User: How does a small helical protein grip a surface that mixes aromatic rings, acidic side chains and exposed backbone? The target is a SET domain-containing protein, and the binder is an 88-residue minibinder.

Target: MSKKYNEENPLVYCGPSPIHGKGLFARKQIAKGTHIGSYEGPETQKDGMHVLWVYDENDENPVGRNGKNVLRFCNHSSRPNAEFDGFELYAIRRIRKDEEITFHYGEDWDDDE

Starting binder: QTLLERIKSPKWFSVIQRVRLYLERYRKVAREKGPDSEETRKAARKAGKAIVKTFQNAGFTKEEILEIARLEYGEEVLELLKKALAEQ

Structure prediction before any mutation:
Amino acid sequence: MSKKYNEENPLVYCGPSPIHGKGLFARKQIAKGTHIGSYEGPETQKDGMHVLWVYDENDENPVGRNGKNVLRFCNHSSRPNAEFDGFELYAIRRIRKDEEITFHYGEDWDDDE
Amino acid sequence: QTLLERIKSPKWFSVIQRVRLYLERYRKVAREKGPDSEETRKAARKAGKAIVKTFQNAGFTKEEILEIARLEYGEEVLELLKKALAEQ
Repeated sequence: MSKKYNEENPLVYCGPSPIHGKGLFARKQIAKGTHIGSYEGPETQKDGMHVLWVYDENDENPVGRNGKNVLRFCNHSSRPNAEFDGFELYAIRRIRKDEEITFHYGEDWDDDE
Repeated sequence: QTLLERIKSPKWFSVIQRVRLYLERYRKVAREKGPDSEETRKAARKAGKAIVKTFQNAGFTKEEILEIARLEYGEEVLELLKKALAEQ
């Protein structure tokens, strides 16, 4: 019950971010391919500050999770070191201790960088 | 604070992410079916409408929506949204 949304994560912590307000940071070095955690929270069909949208395999419409765990602080970067596969966050390269963990929302924001 | 700085704040992350999902779906159809196919035309119209609705529900004006499209998404998306707004 209570641990589902407030569970500490051994790989990451929340702190101030130069990108936006708060960000997600590595507690220790994270190897490429590591599963960092699951984006946890109730499902929703409404937009909100921490809602992550994912298409499922056969849906034509996105499904949203209103994030309640620490992963909700993961910021966007044009040069990310992580990615979401559905609601699961993975390192896509080595992440150094205290480096901000970031992901990319799609290919269009990378054209020209 | 510029419009781009506003839209990149955490307040708008779910809006921006949903917009990108709509675009990814449309672009997948365009790649698979060809840019001039009926399937692609339907997908473009559907994406444009969904994106405009998403921004409008978040409180952005028509002018702000078009400026965001021009600055962040480029001319293809700008035209998609212009058509959707014209159909309202």

Model: It has to cover the rings while giving polar groups partners to replace the water they lose. The starting design, our current lead, mainly uses helix 2, which meets the target's W53 strand and nearby loops. Every structure and binding outcome here is a computer prediction, not a measurement.

User: Round one tries Q17F on the binder. What happens?

Model: It is predicted to destabilize the complex. Q17, on helix 2, hydrogen-bonds to the backbone of target W53 and rests against W53 and Y105. Phenylalanine's ring cannot make that bond, which may be why the variant has no reliable placement.

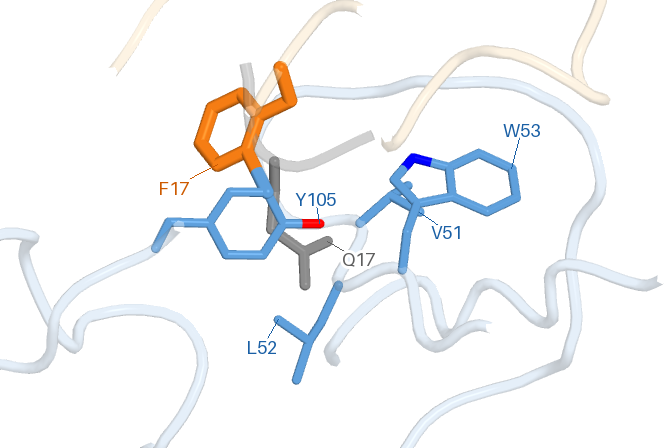
Q17F, with the old side chain gray, the new one orange, and target V51, L52, W53 and Y105 blue. Throughout, dashed lines are the polar contacts of just the one model drawn; the discussion ignores those that don't recur across predictions.

User: What about R18G?

Model: The prediction is a less stable complex, with no dependable binding mode. Glycine gives up R18's salt bridge to target D47 and its packing against W53, and may also loosen helix 2.

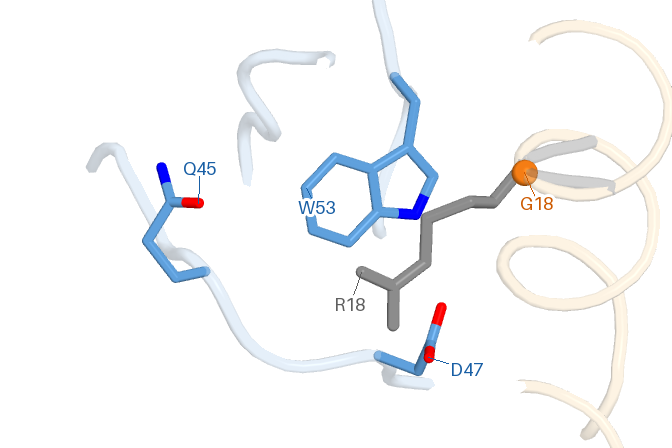
R18G overlaid on the earlier pose, near target Q45, D47 and W53.

User: And R25E?

Model: Destabilization is predicted. Further along helix 2, R25 lies against target Y55 and hydrogen-bonds to the D59 backbone. The variant's position is uncertain, but glutamate cannot donate that bond and probably repels this acidic loop.

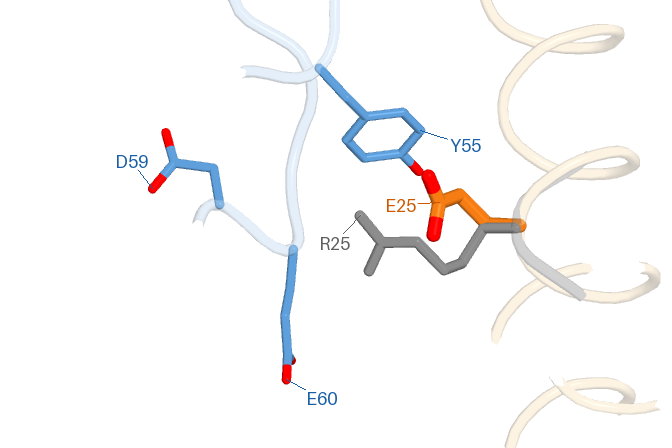
R25E overlaid on the earlier pose, near target Y55, D59 and E60.

User: How does R20E fare?

Model: It is expected to destabilize the complex. R20, on helix 2, hydrogen-bonds to the backbone of target Y105 and touches G106. No clear pose emerges with glutamate, plausibly because an acid replaces a donor near target E107 and D108.

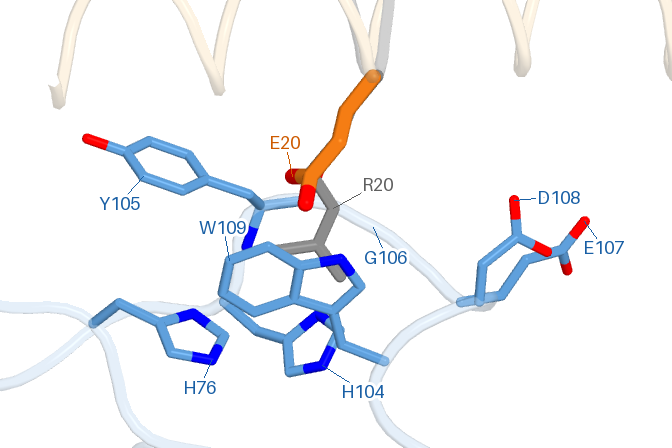
R20E overlaid on the earlier pose, near target Y105, G106, E107 and D108.

User: What does Q17D do?

Model: Predicted stability falls, and the binder's placement becomes unclear. Aspartate, like phenylalanine, lacks glutamine's amide, so both edits suggest that the hydrogen bond to the target's W53 backbone matters.

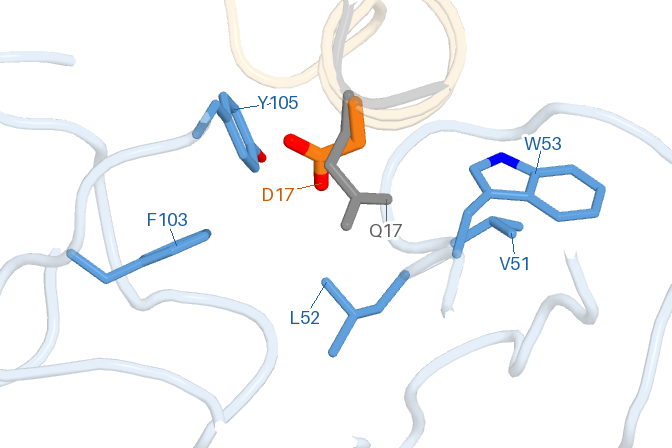
Q17D overlaid on the earlier pose, near target W53, F103 and Y105.

User: Suppose the edit is L21F?

Model: That is predicted to destabilize the complex. L21, on helix 2, nestles among target W53, Y55 and P62. A rigid ring may fit poorly there, though there is no trustworthy pose to confirm it.

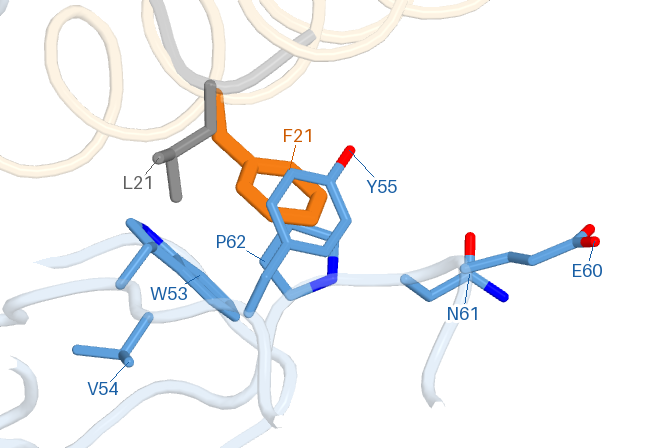
L21F overlaid on the earlier pose, near target W53, Y55 and P62.

User: And L21K?

Model: The modelled complex is destabilized, its geometry unresolved. Lysine would bring a charge into the same nonpolar patch, so leucine seems to suit it in both shape and chemistry. The start remains the current lead.

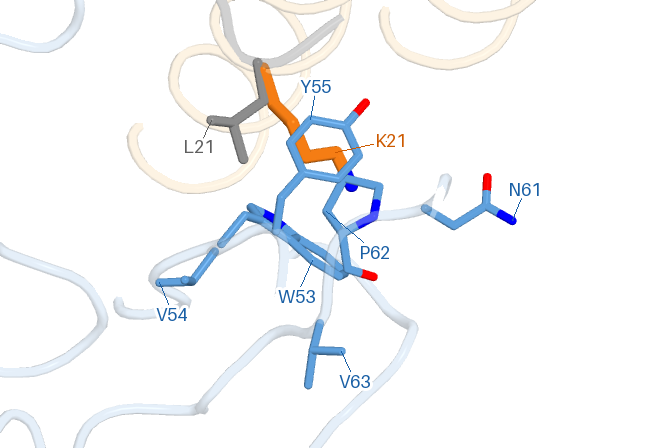
L21K overlaid on the earlier pose, near target W53, Y55 and P62.

User: What comes of I16M?

Model: It is predicted to stabilize the complex and becomes the current lead. Both side chains reach from helix 2 to target W109, but binder F13 now also meets target L52 and F103. Unbranched, flexible methionine may let the helix settle more snugly.

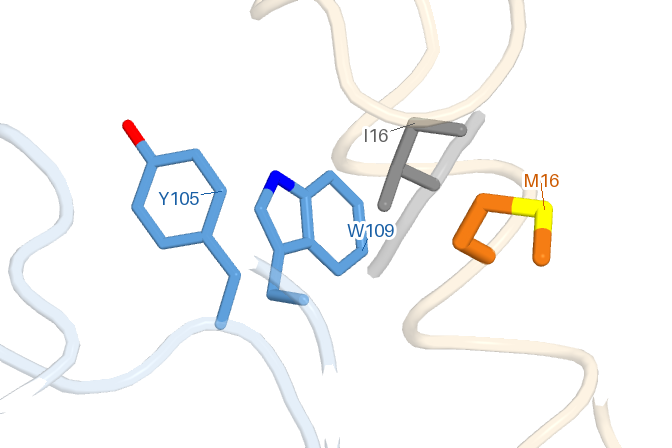
I16M beside target Y105 and W109.

User: How does L21F do on that background?

Model: A large destabilization is predicted. Leucine here contacts target W53 and Y55, while the phenylalanine variant finds no convincing pose, again suggesting limited room.

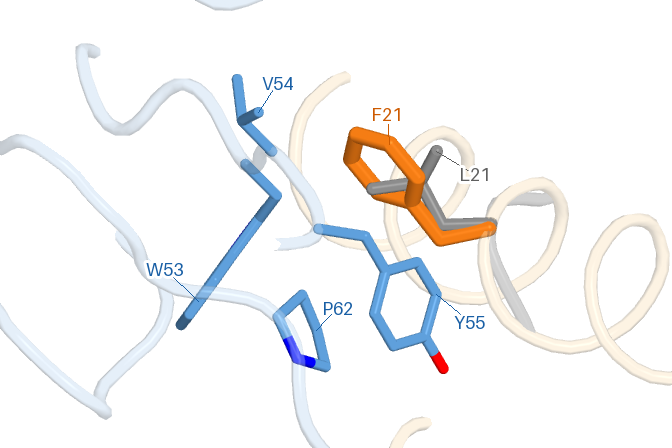
L21F overlaid on the earlier pose, near target W53, V54, Y55 and P62.

User: What about A47Q?

Model: The complex is predicted to be much less stable. A47, on helix 3, has no lasting target contact, and the variant cannot be placed reliably, so contacts do not explain this. A larger side chain might disturb the binder's own packing.

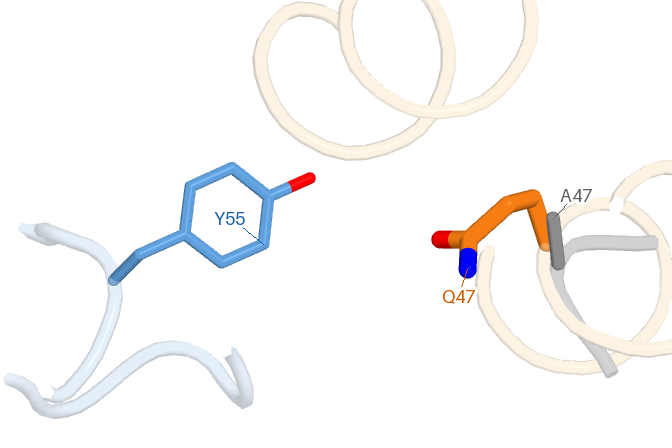
A47Q with target Y55.

User: And E72K?

Model: Stabilization is predicted, so it joins I16M in the current lead. E72, on helix 4, only grazes target D108, whereas lysine lies against it. Reversing the charge probably turns repulsion into attraction.

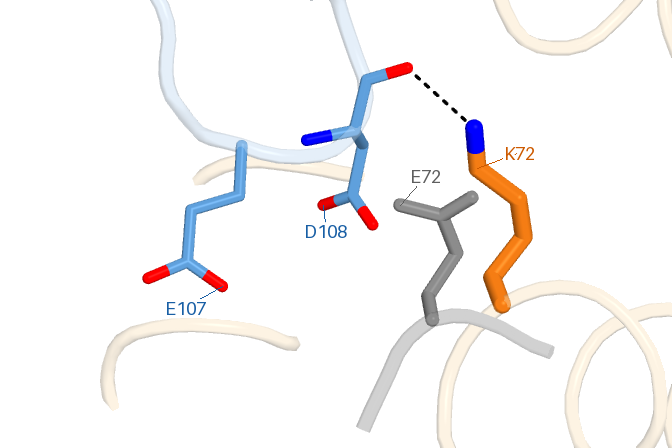
E72K beside target E107 and D108.

User: What does P10N bring?

Model: It is predicted to destabilize the complex. P10, early in helix 2, rests on target H20 and W109, while asparagine merely brushes M49. Binder M16 picks up contact with W109, apparently too little to replace the proline ring's packing.

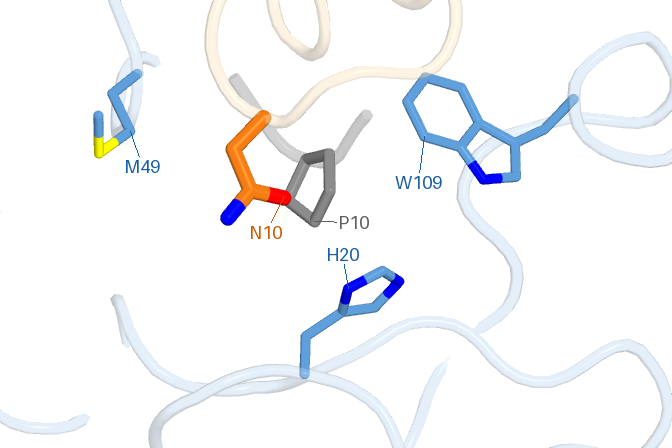
P10N beside target H20, M49 and W109.

User: How does the round with W12N go?

Model: The edit is predicted to stabilize the complex greatly and is carried into the current lead. Either residue at this helix 2 position hardly reaches target W109. Elsewhere, binder K8 gains packing on W109, Y22 gains it on target Y55, and R25 forms a hydrogen bond to Y55. The benefit looks indirect, perhaps because shedding a bulky ring lets the helix reseat.

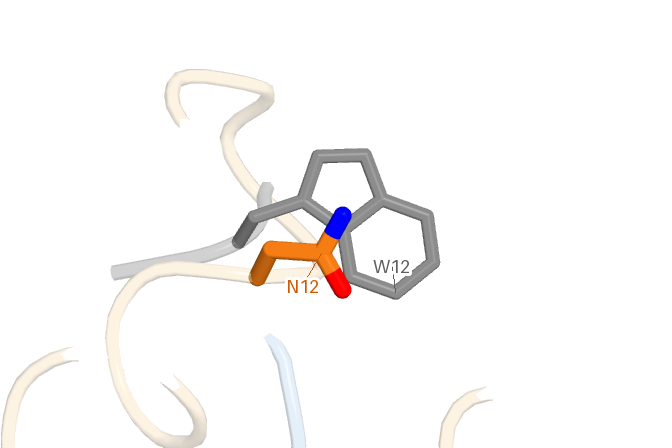
W12N, with no target residue close enough to be drawn.

User: What about S14Y?

Model: Predicted stability drops sharply. S14, on helix 2, fits against target D47 and V51, hydrogen-bonds to D47 and the G48 backbone, and bonds through its own backbone to W53. Tyrosine is probably too big for this niche, and no credible pose results.

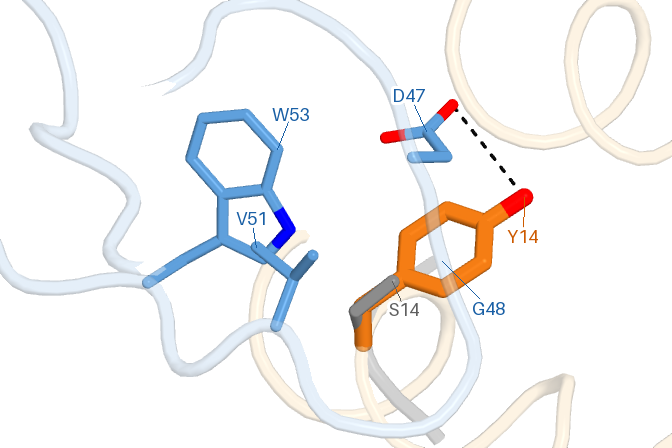
S14Y beside target D47, G48, V51 and W53.

User: And F13L?

Model: It is expected to destabilize the complex severely, leaving the arrangement uncertain. F13, on helix 2, sits among target L52, F103, Y105 and W109. Leucine is also nonpolar, but likely too small to span this aromatic cluster.

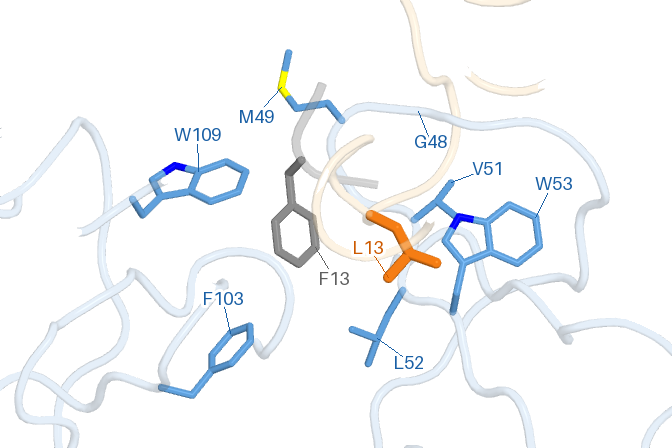
F13L overlaid on the earlier pose, near target L52, F103 and W109.

User: What happens with R25G?

Model: Strong destabilization is predicted. In the current lead, R25 lies along target Y55 and E57, hydrogen-bonding to Y55 and the backbones of D56 and D59. Glycine scarcely reaches Y55. Binder L21 gains contact with target P62, but Y22 leaves Y55 and binder K46 loses its bond to the target's E60 backbone. Together with R25E, this suggests that the loop needs a long hydrogen-bond donor.

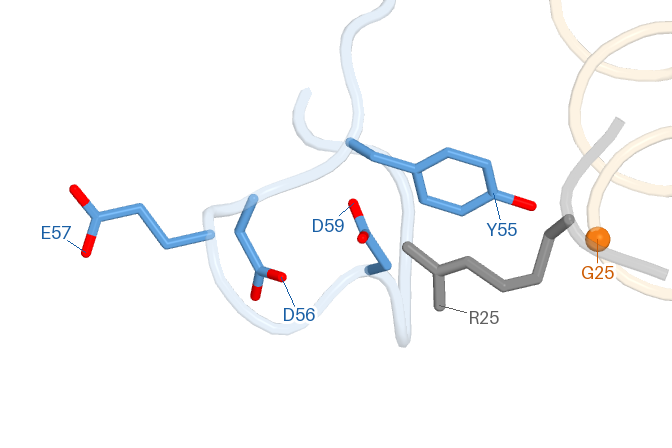
R25G beside target Y55, D56, E57 and D59.

User: How about K28N?

Model: The computed complex is far less stable. K28, on helix 2, only skims target E57, and asparagine keeps no steady contact. Binder Y22 also loses its packing on target Y55, and R25 its bonds to Y55 and the D56 backbone. Lysine's charge may help hold the acidic loop near them.

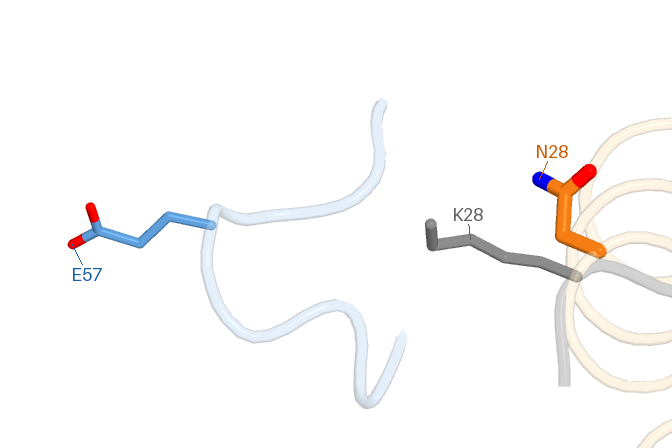
K28N with target E57.

User: And Y22I?

Model: It is predicted to destabilize the complex markedly. Y22, on helix 2, covers target Y55 and P62, whereas isoleucine makes only glancing contact with Y55. Binder R25 loses the same bonds as with K28N, and K8 loses its salt bridge to target D112. The broad ring may brace the wider interface.

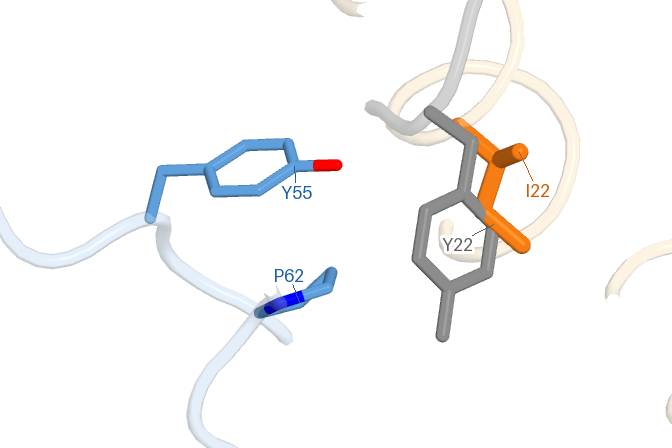
Y22I beside target Y55 and P62.

User: Which design ranks highest overall?

Model: The one carrying W12N/I16M/E72K, whose confidently modelled complex is predicted to be far more stable than the starting one.

Its sequence: QTLLERIKSPKNFSVMQRVRLYLERYRKVAREKGPDSEETRKAARKAGKAIVKTFQNAGFTKEEILEIARLKYGEEVLELLKKALAEQ

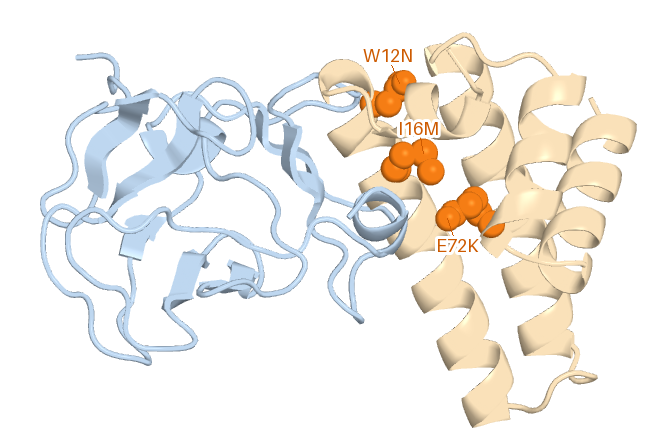
The whole final complex, with the target pale blue, the binder pale orange and the W12N/I16M/E72K side chains as orange spheres.

User: So what does this target want from a binder?

Model: The predictions favor an interface carried by helix 2. For packing, they favor aromatic F13 in the target's cluster around F103, flexible M16 on W109, compact L21 against W53 and Y55, and the ring of Y22 over Y55 and P62. For polar contacts, they favor small S14 beside target D47, the Q17 amide at the W53 backbone, and R20, which bonds to the Y105 backbone in the starting design.

Around these, they favor positive side chains facing the target's acids: binder R18 at D47, R25 and K28 by the loop around E57, K72 at D108 and D111, and K8 at D112.

They argue against acids at binder positions 17, 20, 25 and 72, added bulk at 14, 17, 21 and 47, and lysine at 21. Trimming F13, R18, Y22, R25 or K28 is also disfavored. Proline is preferred to asparagine at 10, and asparagine to tryptophan at 12, where even a residue at the fringe of the interface strongly shifts predicted binding.